User: The target is the mannitol repressor protein from Pasteurellaceae, or possibly one domain of it, and the binder is a nanobody.

Target: MLQQDQVIEKLSEIATVRGFLAFSTQQISEHIEQLIQRVFRKEDFALKSVVDSLFEHQGPLAELPVRLKLLLGLGVISANTYEDVNAFFQFKLALSDEVEEPTFSSPPVIYFVQQLHCVDLISIPQFSEMKLLNNKDSMQFQMQQIRLEKIIKSSLILGVSEILRSLDVESPI

Starting nanobody: EVQLVESGGGLVQAGGSLRLSCVASGITVSEHGMAWYRQPPGNERDWVATIWRSLKMYADSVKGRFTVSRDNAKNTLYLQMNSLEPEDTATYYCWDWDDYIWGQGTLVTVSS

What is the site like?

Advisor: The target offers a helical surface bearing Phe91, Ala94, Leu95, Pro107, Pro108, Tyr111 and Phe112, beside a loop with Glu98, Glu100 and Pro102. Numbering is sequential along each chain, rather than by an antibody scheme. All structures and binding effects here are computed estimates, untested by experiment.

User: In CDR2, Trp52 lies against the target's Glu98, Glu100, Pro102, Pro107 and Pro108. Is methionine in its place a neutral swap?

Advisor: No, it is predicted to be very detrimental, and the starting design remains the parent, the best so far. The variant has no reliable docking position. A flexible chain probably cannot replace a broad ring against prolines.

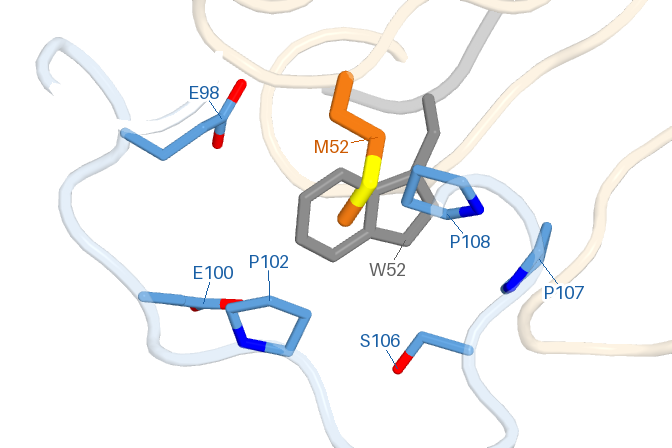
Methionine in place of Trp52 near the target's Glu98, Pro102 and Pro107, with the old side chain gray, the new one orange and target residues blue. Dashes in these pictures mark polar contacts in a single prediction; the text goes by what most predictions agree on, which may be fewer bonds.

User: In CDR3, Trp97 touches the target's Pro107, Ile110 and Phe127. How would asparagine change the interaction?

Advisor: It is predicted to strengthen it, so this variant becomes the parent. Asn97 keeps only the Pro107 contact. Perhaps the smaller residue fits more easily, though the contacts do not explain the gain.

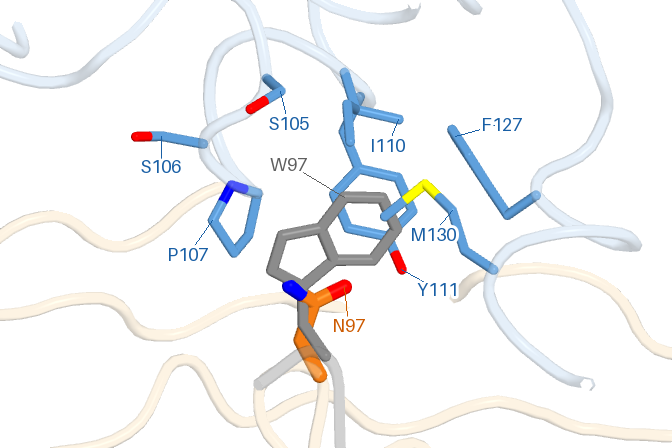
Asparagine in place of Trp97, with the target's Pro107, Ile110 and Phe127.

User: Leu55 in CDR2 rests against the target's Ala94, Leu95 and Pro108. Is alanine there a downgrade?

Advisor: Yes, a large predicted downgrade, with no dependable placement on the target. Alanine is probably too short to fill this hydrophobic patch.

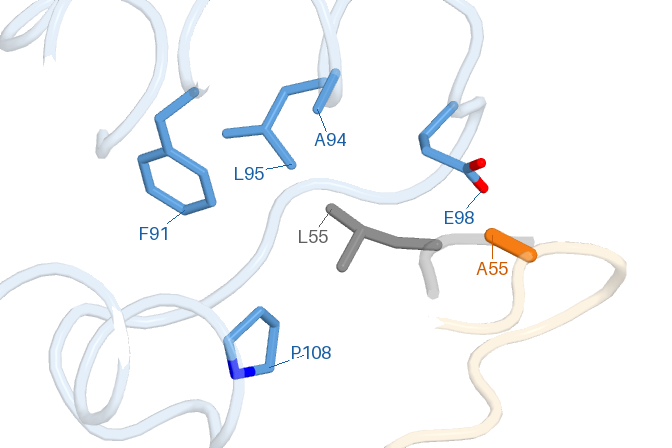
Alanine in place of Leu55, with the target's Ala94, Leu95 and Pro108.

User: Is binding preserved with serine in place of Trp52, the ring against the target's glutamates and prolines?

Advisor: No, predicted binding falls sharply, and the docking becomes uncertain. As with methionine, the likely cause is the loss of a wide, flat surface.

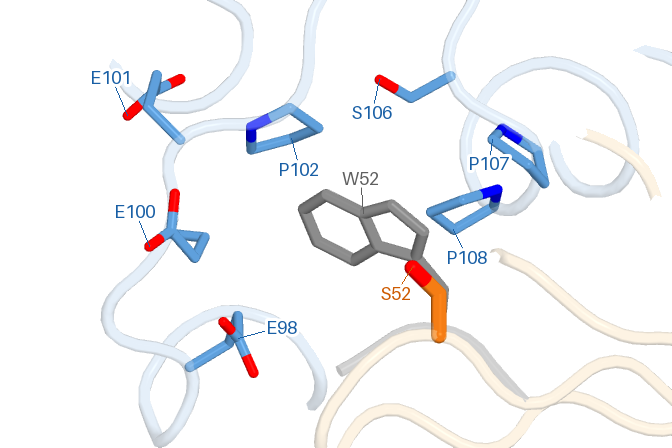
Serine in place of Trp52, overlaid on the parent's pose near the target's Glu98, Pro102 and Pro107.

User: Asn97 touches the target's Pro107. Is tyrosine there neutral?

Advisor: No, it is predicted to be highly detrimental, leaving no clear binding arrangement. An aromatic ring may fit poorly, but size cannot be the whole reason, since the larger tryptophan docks in the starting design.

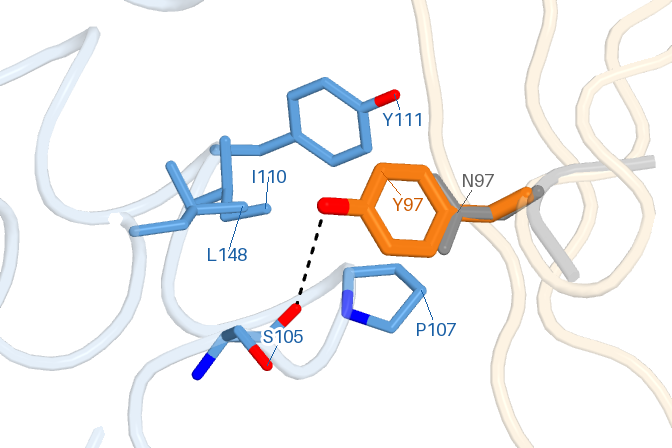
Tyrosine in place of Asn97, with the target's Pro107, Ile110 and Tyr111.

User: Tyr100 in CDR3 touches the target's Met130 and Phe141 and hydrogen-bonds to Gln145. How would aspartate there, with tryptophan in place of Asn97 beside the target's Pro107, change the interaction?

Advisor: The pair is predicted to weaken it greatly, and no trustworthy complex emerges. This amounts to the starting design with Asp100, so the aspartate probably contributes, perhaps by putting charge near hydrophobic residues.

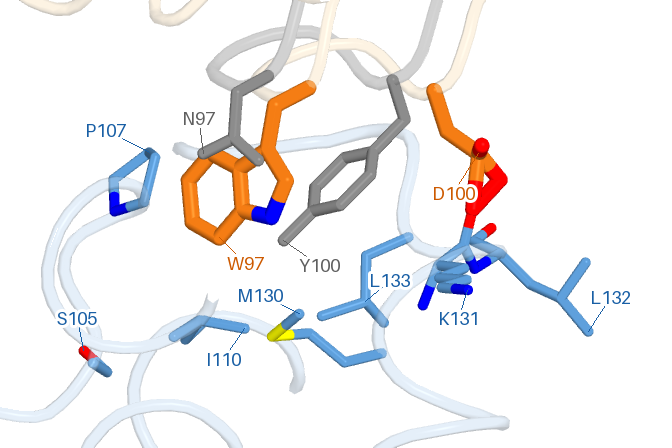
Tryptophan in place of Asn97 and aspartate in place of Tyr100, with the target's Pro107, Ile110 and Met130.

User: Arg53 in CDR2 lies along the target's Glu98 and Glu100. Should leucine there count as a downgrade?

Advisor: Yes, a severe one in the predictions, with no settled docking. A purely hydrophobic side chain probably suits these acidic neighbors poorly.

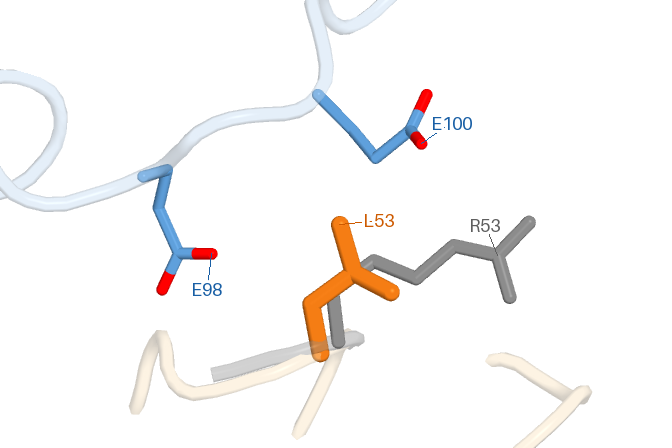
Leucine in place of Arg53, with the target's Glu98 and Glu100.

User: Is binding preserved with histidine in place of Arg53, by those glutamates, and glycine in place of Tyr100, by the target's Met130, Phe141 and Gln145?

Advisor: It is predicted to be preserved and greatly improved, and both swaps enter the parent. His53 keeps the glutamate contacts, while Gly100 only grazes the target's Asn135 and Phe141. The nanobody shifts: its Arg45 and Asp98 gain backbone hydrogen bonds with the target's Lys131 and Gln142, respectively, and its Trp95 meets Phe141. Its Asp99 loses a salt bridge to Lys136. Removing the tyrosine may allow this repositioning, but neither swap can be credited alone.

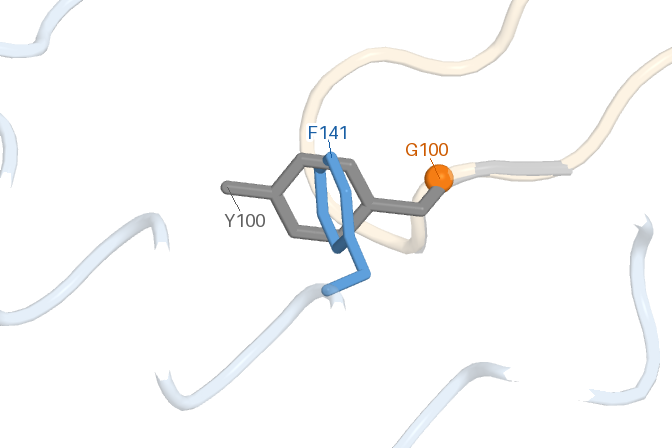
Glycine in place of Tyr100 near the target's Phe141, with the old binder overlaid on the new pose.

User: Is asparagine neutral in place of Leu55, against the target's Ala94, Leu95 and Pro108?

Advisor: No, the predicted harm is large, and the nanobody cannot be placed reliably. Asparagine is close to leucine in size, which suggests the patch needs hydrophobic character too.

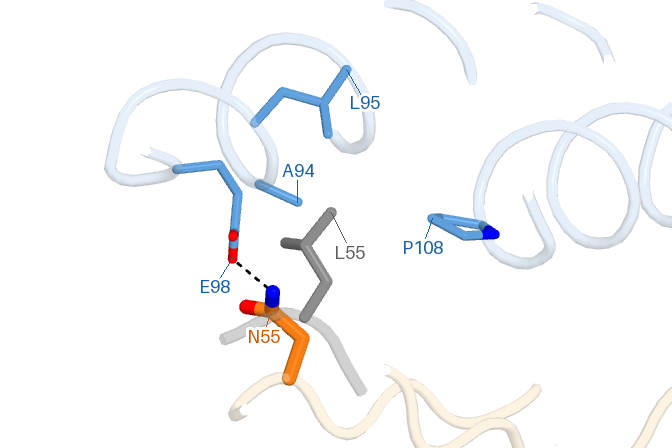
Asparagine in place of Leu55, with the target's Ala94, Leu95 and Pro108.

User: How would glycine in place of Leu55, on that same patch, and arginine in place of Gly100, near the target's Asn135 and Phe141, change things?

Advisor: They are expected to weaken binding greatly, with the docking left unresolved. Losing the leucine could be enough, judging by the earlier swaps, so the arginine's effect is unknown.

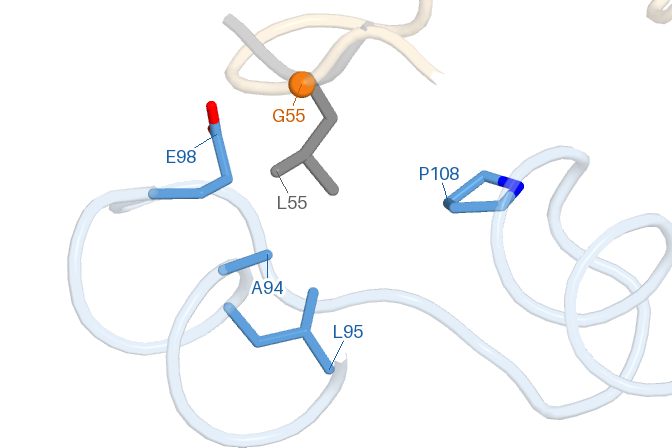
Glycine in place of Leu55, overlaid on the parent's pose near the target's Ala94, Leu95 and Pro108.

User: Is serine alone in place of Gly100, which brushes the target's Asn135 and Phe141, a downgrade?

Advisor: Yes, a plain predicted downgrade. Ser100 makes no consistent target contact, and the contacts gained by the nanobody's Arg45, Trp95 and Asp98 disappear. Glycine may permit a loop shape that even a small side chain disfavors.

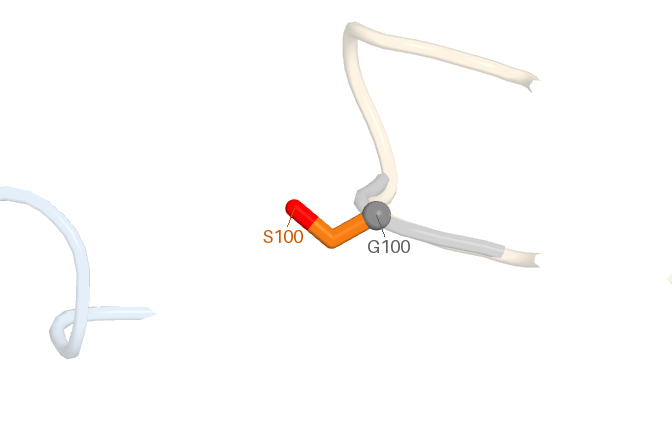
Serine in place of Gly100, with the old binder overlaid on the new pose and no target residue close enough to draw.

User: Ala35 in CDR1 grazes the target's Tyr111, and Thr50 in CDR2 sits against it. Is binding preserved with valine in place of Ala35 and lysine in place of Thr50?

Advisor: No, it is predicted to drop steeply, with no convincing docking. Added bulk or buried charge may disturb the space around Tyr111, though either swap could be responsible.

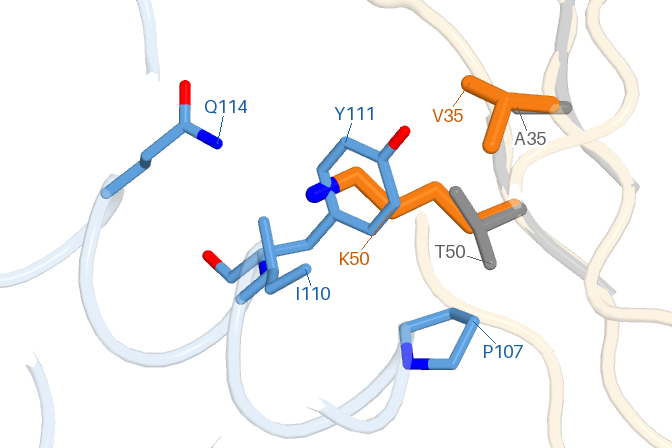
Valine in place of Ala35 and lysine in place of Thr50, overlaid on the parent's pose near the target's Tyr111 and Gln114.

User: Gly33 in CDR1 only just reaches the target's Pro107. Is alanine there neutral?

Advisor: No, it is predicted to be beneficial, and it joins the parent. The new methyl group rests on Pro107, probably filling a small gap. The nanobody shifts, and its Asn97 leaves Pro107 to contact and hydrogen-bond with the target's Tyr111. Leu55 gains a backbone hydrogen bond with the target's Glu98, while Arg45 and Trp95 lose their contacts with the target's Lys131 and Phe141.

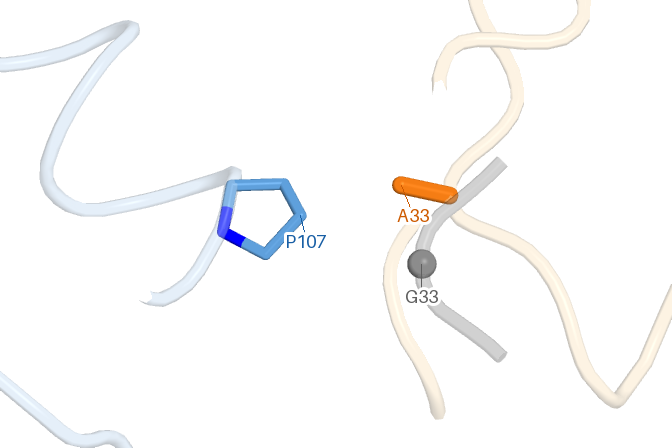
Alanine in place of Gly33, with the target's Pro107.

User: How would glutamate in place of Ala33, on the target's Pro107, and leucine in place of Asn97, bonded to its Tyr111, change the interaction?

Advisor: They would weaken it greatly, according to the predictions. Glu33 forms a salt bridge with the target's Lys136, which Leu97 only skims. The nanobody moves, and despite some new contacts, its Tyr37 and Thr50 lose their hold on the target's Tyr111. The salt bridge apparently cannot repay that disruption, and the two swaps' shares are unclear.

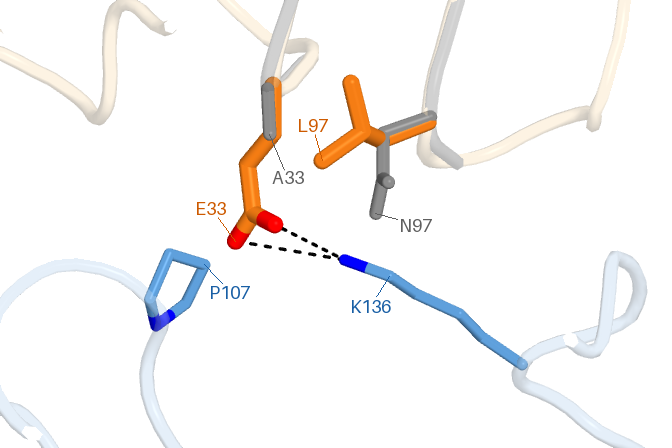
Glutamate in place of Ala33 and leucine in place of Asn97 near the target's Pro107 and Lys136, with the old binder overlaid on the new pose.

User: Ser54 and Leu55 both hydrogen-bond with the target's Glu98, and the leucine also covers Ala94, Leu95 and Pro108. Is aspartate in place of Ser54 with isoleucine in place of Leu55 a downgrade?

Advisor: Yes, a large predicted one, with no well-defined complex. Aspartate may repel Glu98, and isoleucine branches nearer the backbone, which may spoil the fit. Neither effect is isolated.

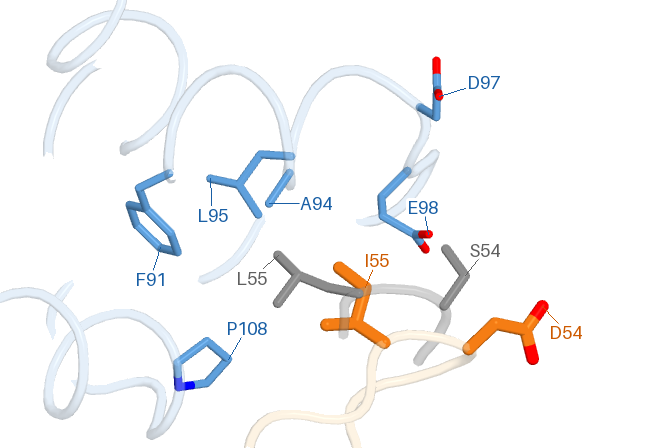
Aspartate in place of Ser54 and isoleucine in place of Leu55, with the target's Ala94, Leu95, Glu98 and Pro108.

User: Which design is best overall?

Advisor: The one carrying Ala33, His53, Asn97 and Gly100. It is predicted to bind far better than the start, with a confidently modeled interface.

Final nanobody: EVQLVESGGGLVQAGGSLRLSCVASGITVSEHAMAWYRQPPGNERDWVATIWHSLKMYADSVKGRFTVSRDNAKNTLYLQMNSLEPEDTATYYCWDNDDGIWGQGTLVTVSS

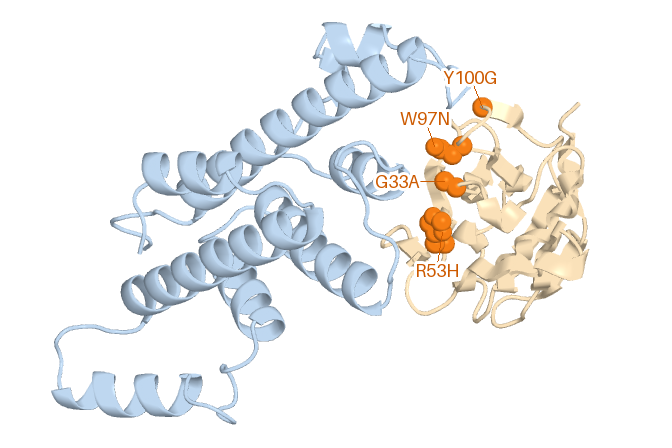
The final complex, with the target pale blue, the binder pale orange and side chains that differ from the start as orange spheres.

User: What does this target want from a binder?

Advisor: The predictions favor a broad aromatic ring at binder position 52 against the target's prolines, and leucine at 55 on its Ala94, Leu95 and Pro108. Facing the target's glutamates, they favor a polar residue such as histidine at 53 and keep the hydrogen-bonding Ser54. The binder's Tyr37, Trp47, Thr50, Met57 and Asn97 surround the target's Tyr111, and its Asp98 pairs with the target's Lys136. Small residues suit two other binder positions: alanine at 33 and glycine at 100.

They disfavor shrinking 52 or 55, a polar residue at 55, leucine at 53, aromatic rings at 97 and even serine at 100. Charge at 33, 50 or 54 also looks risky, though that evidence comes only from paired swaps.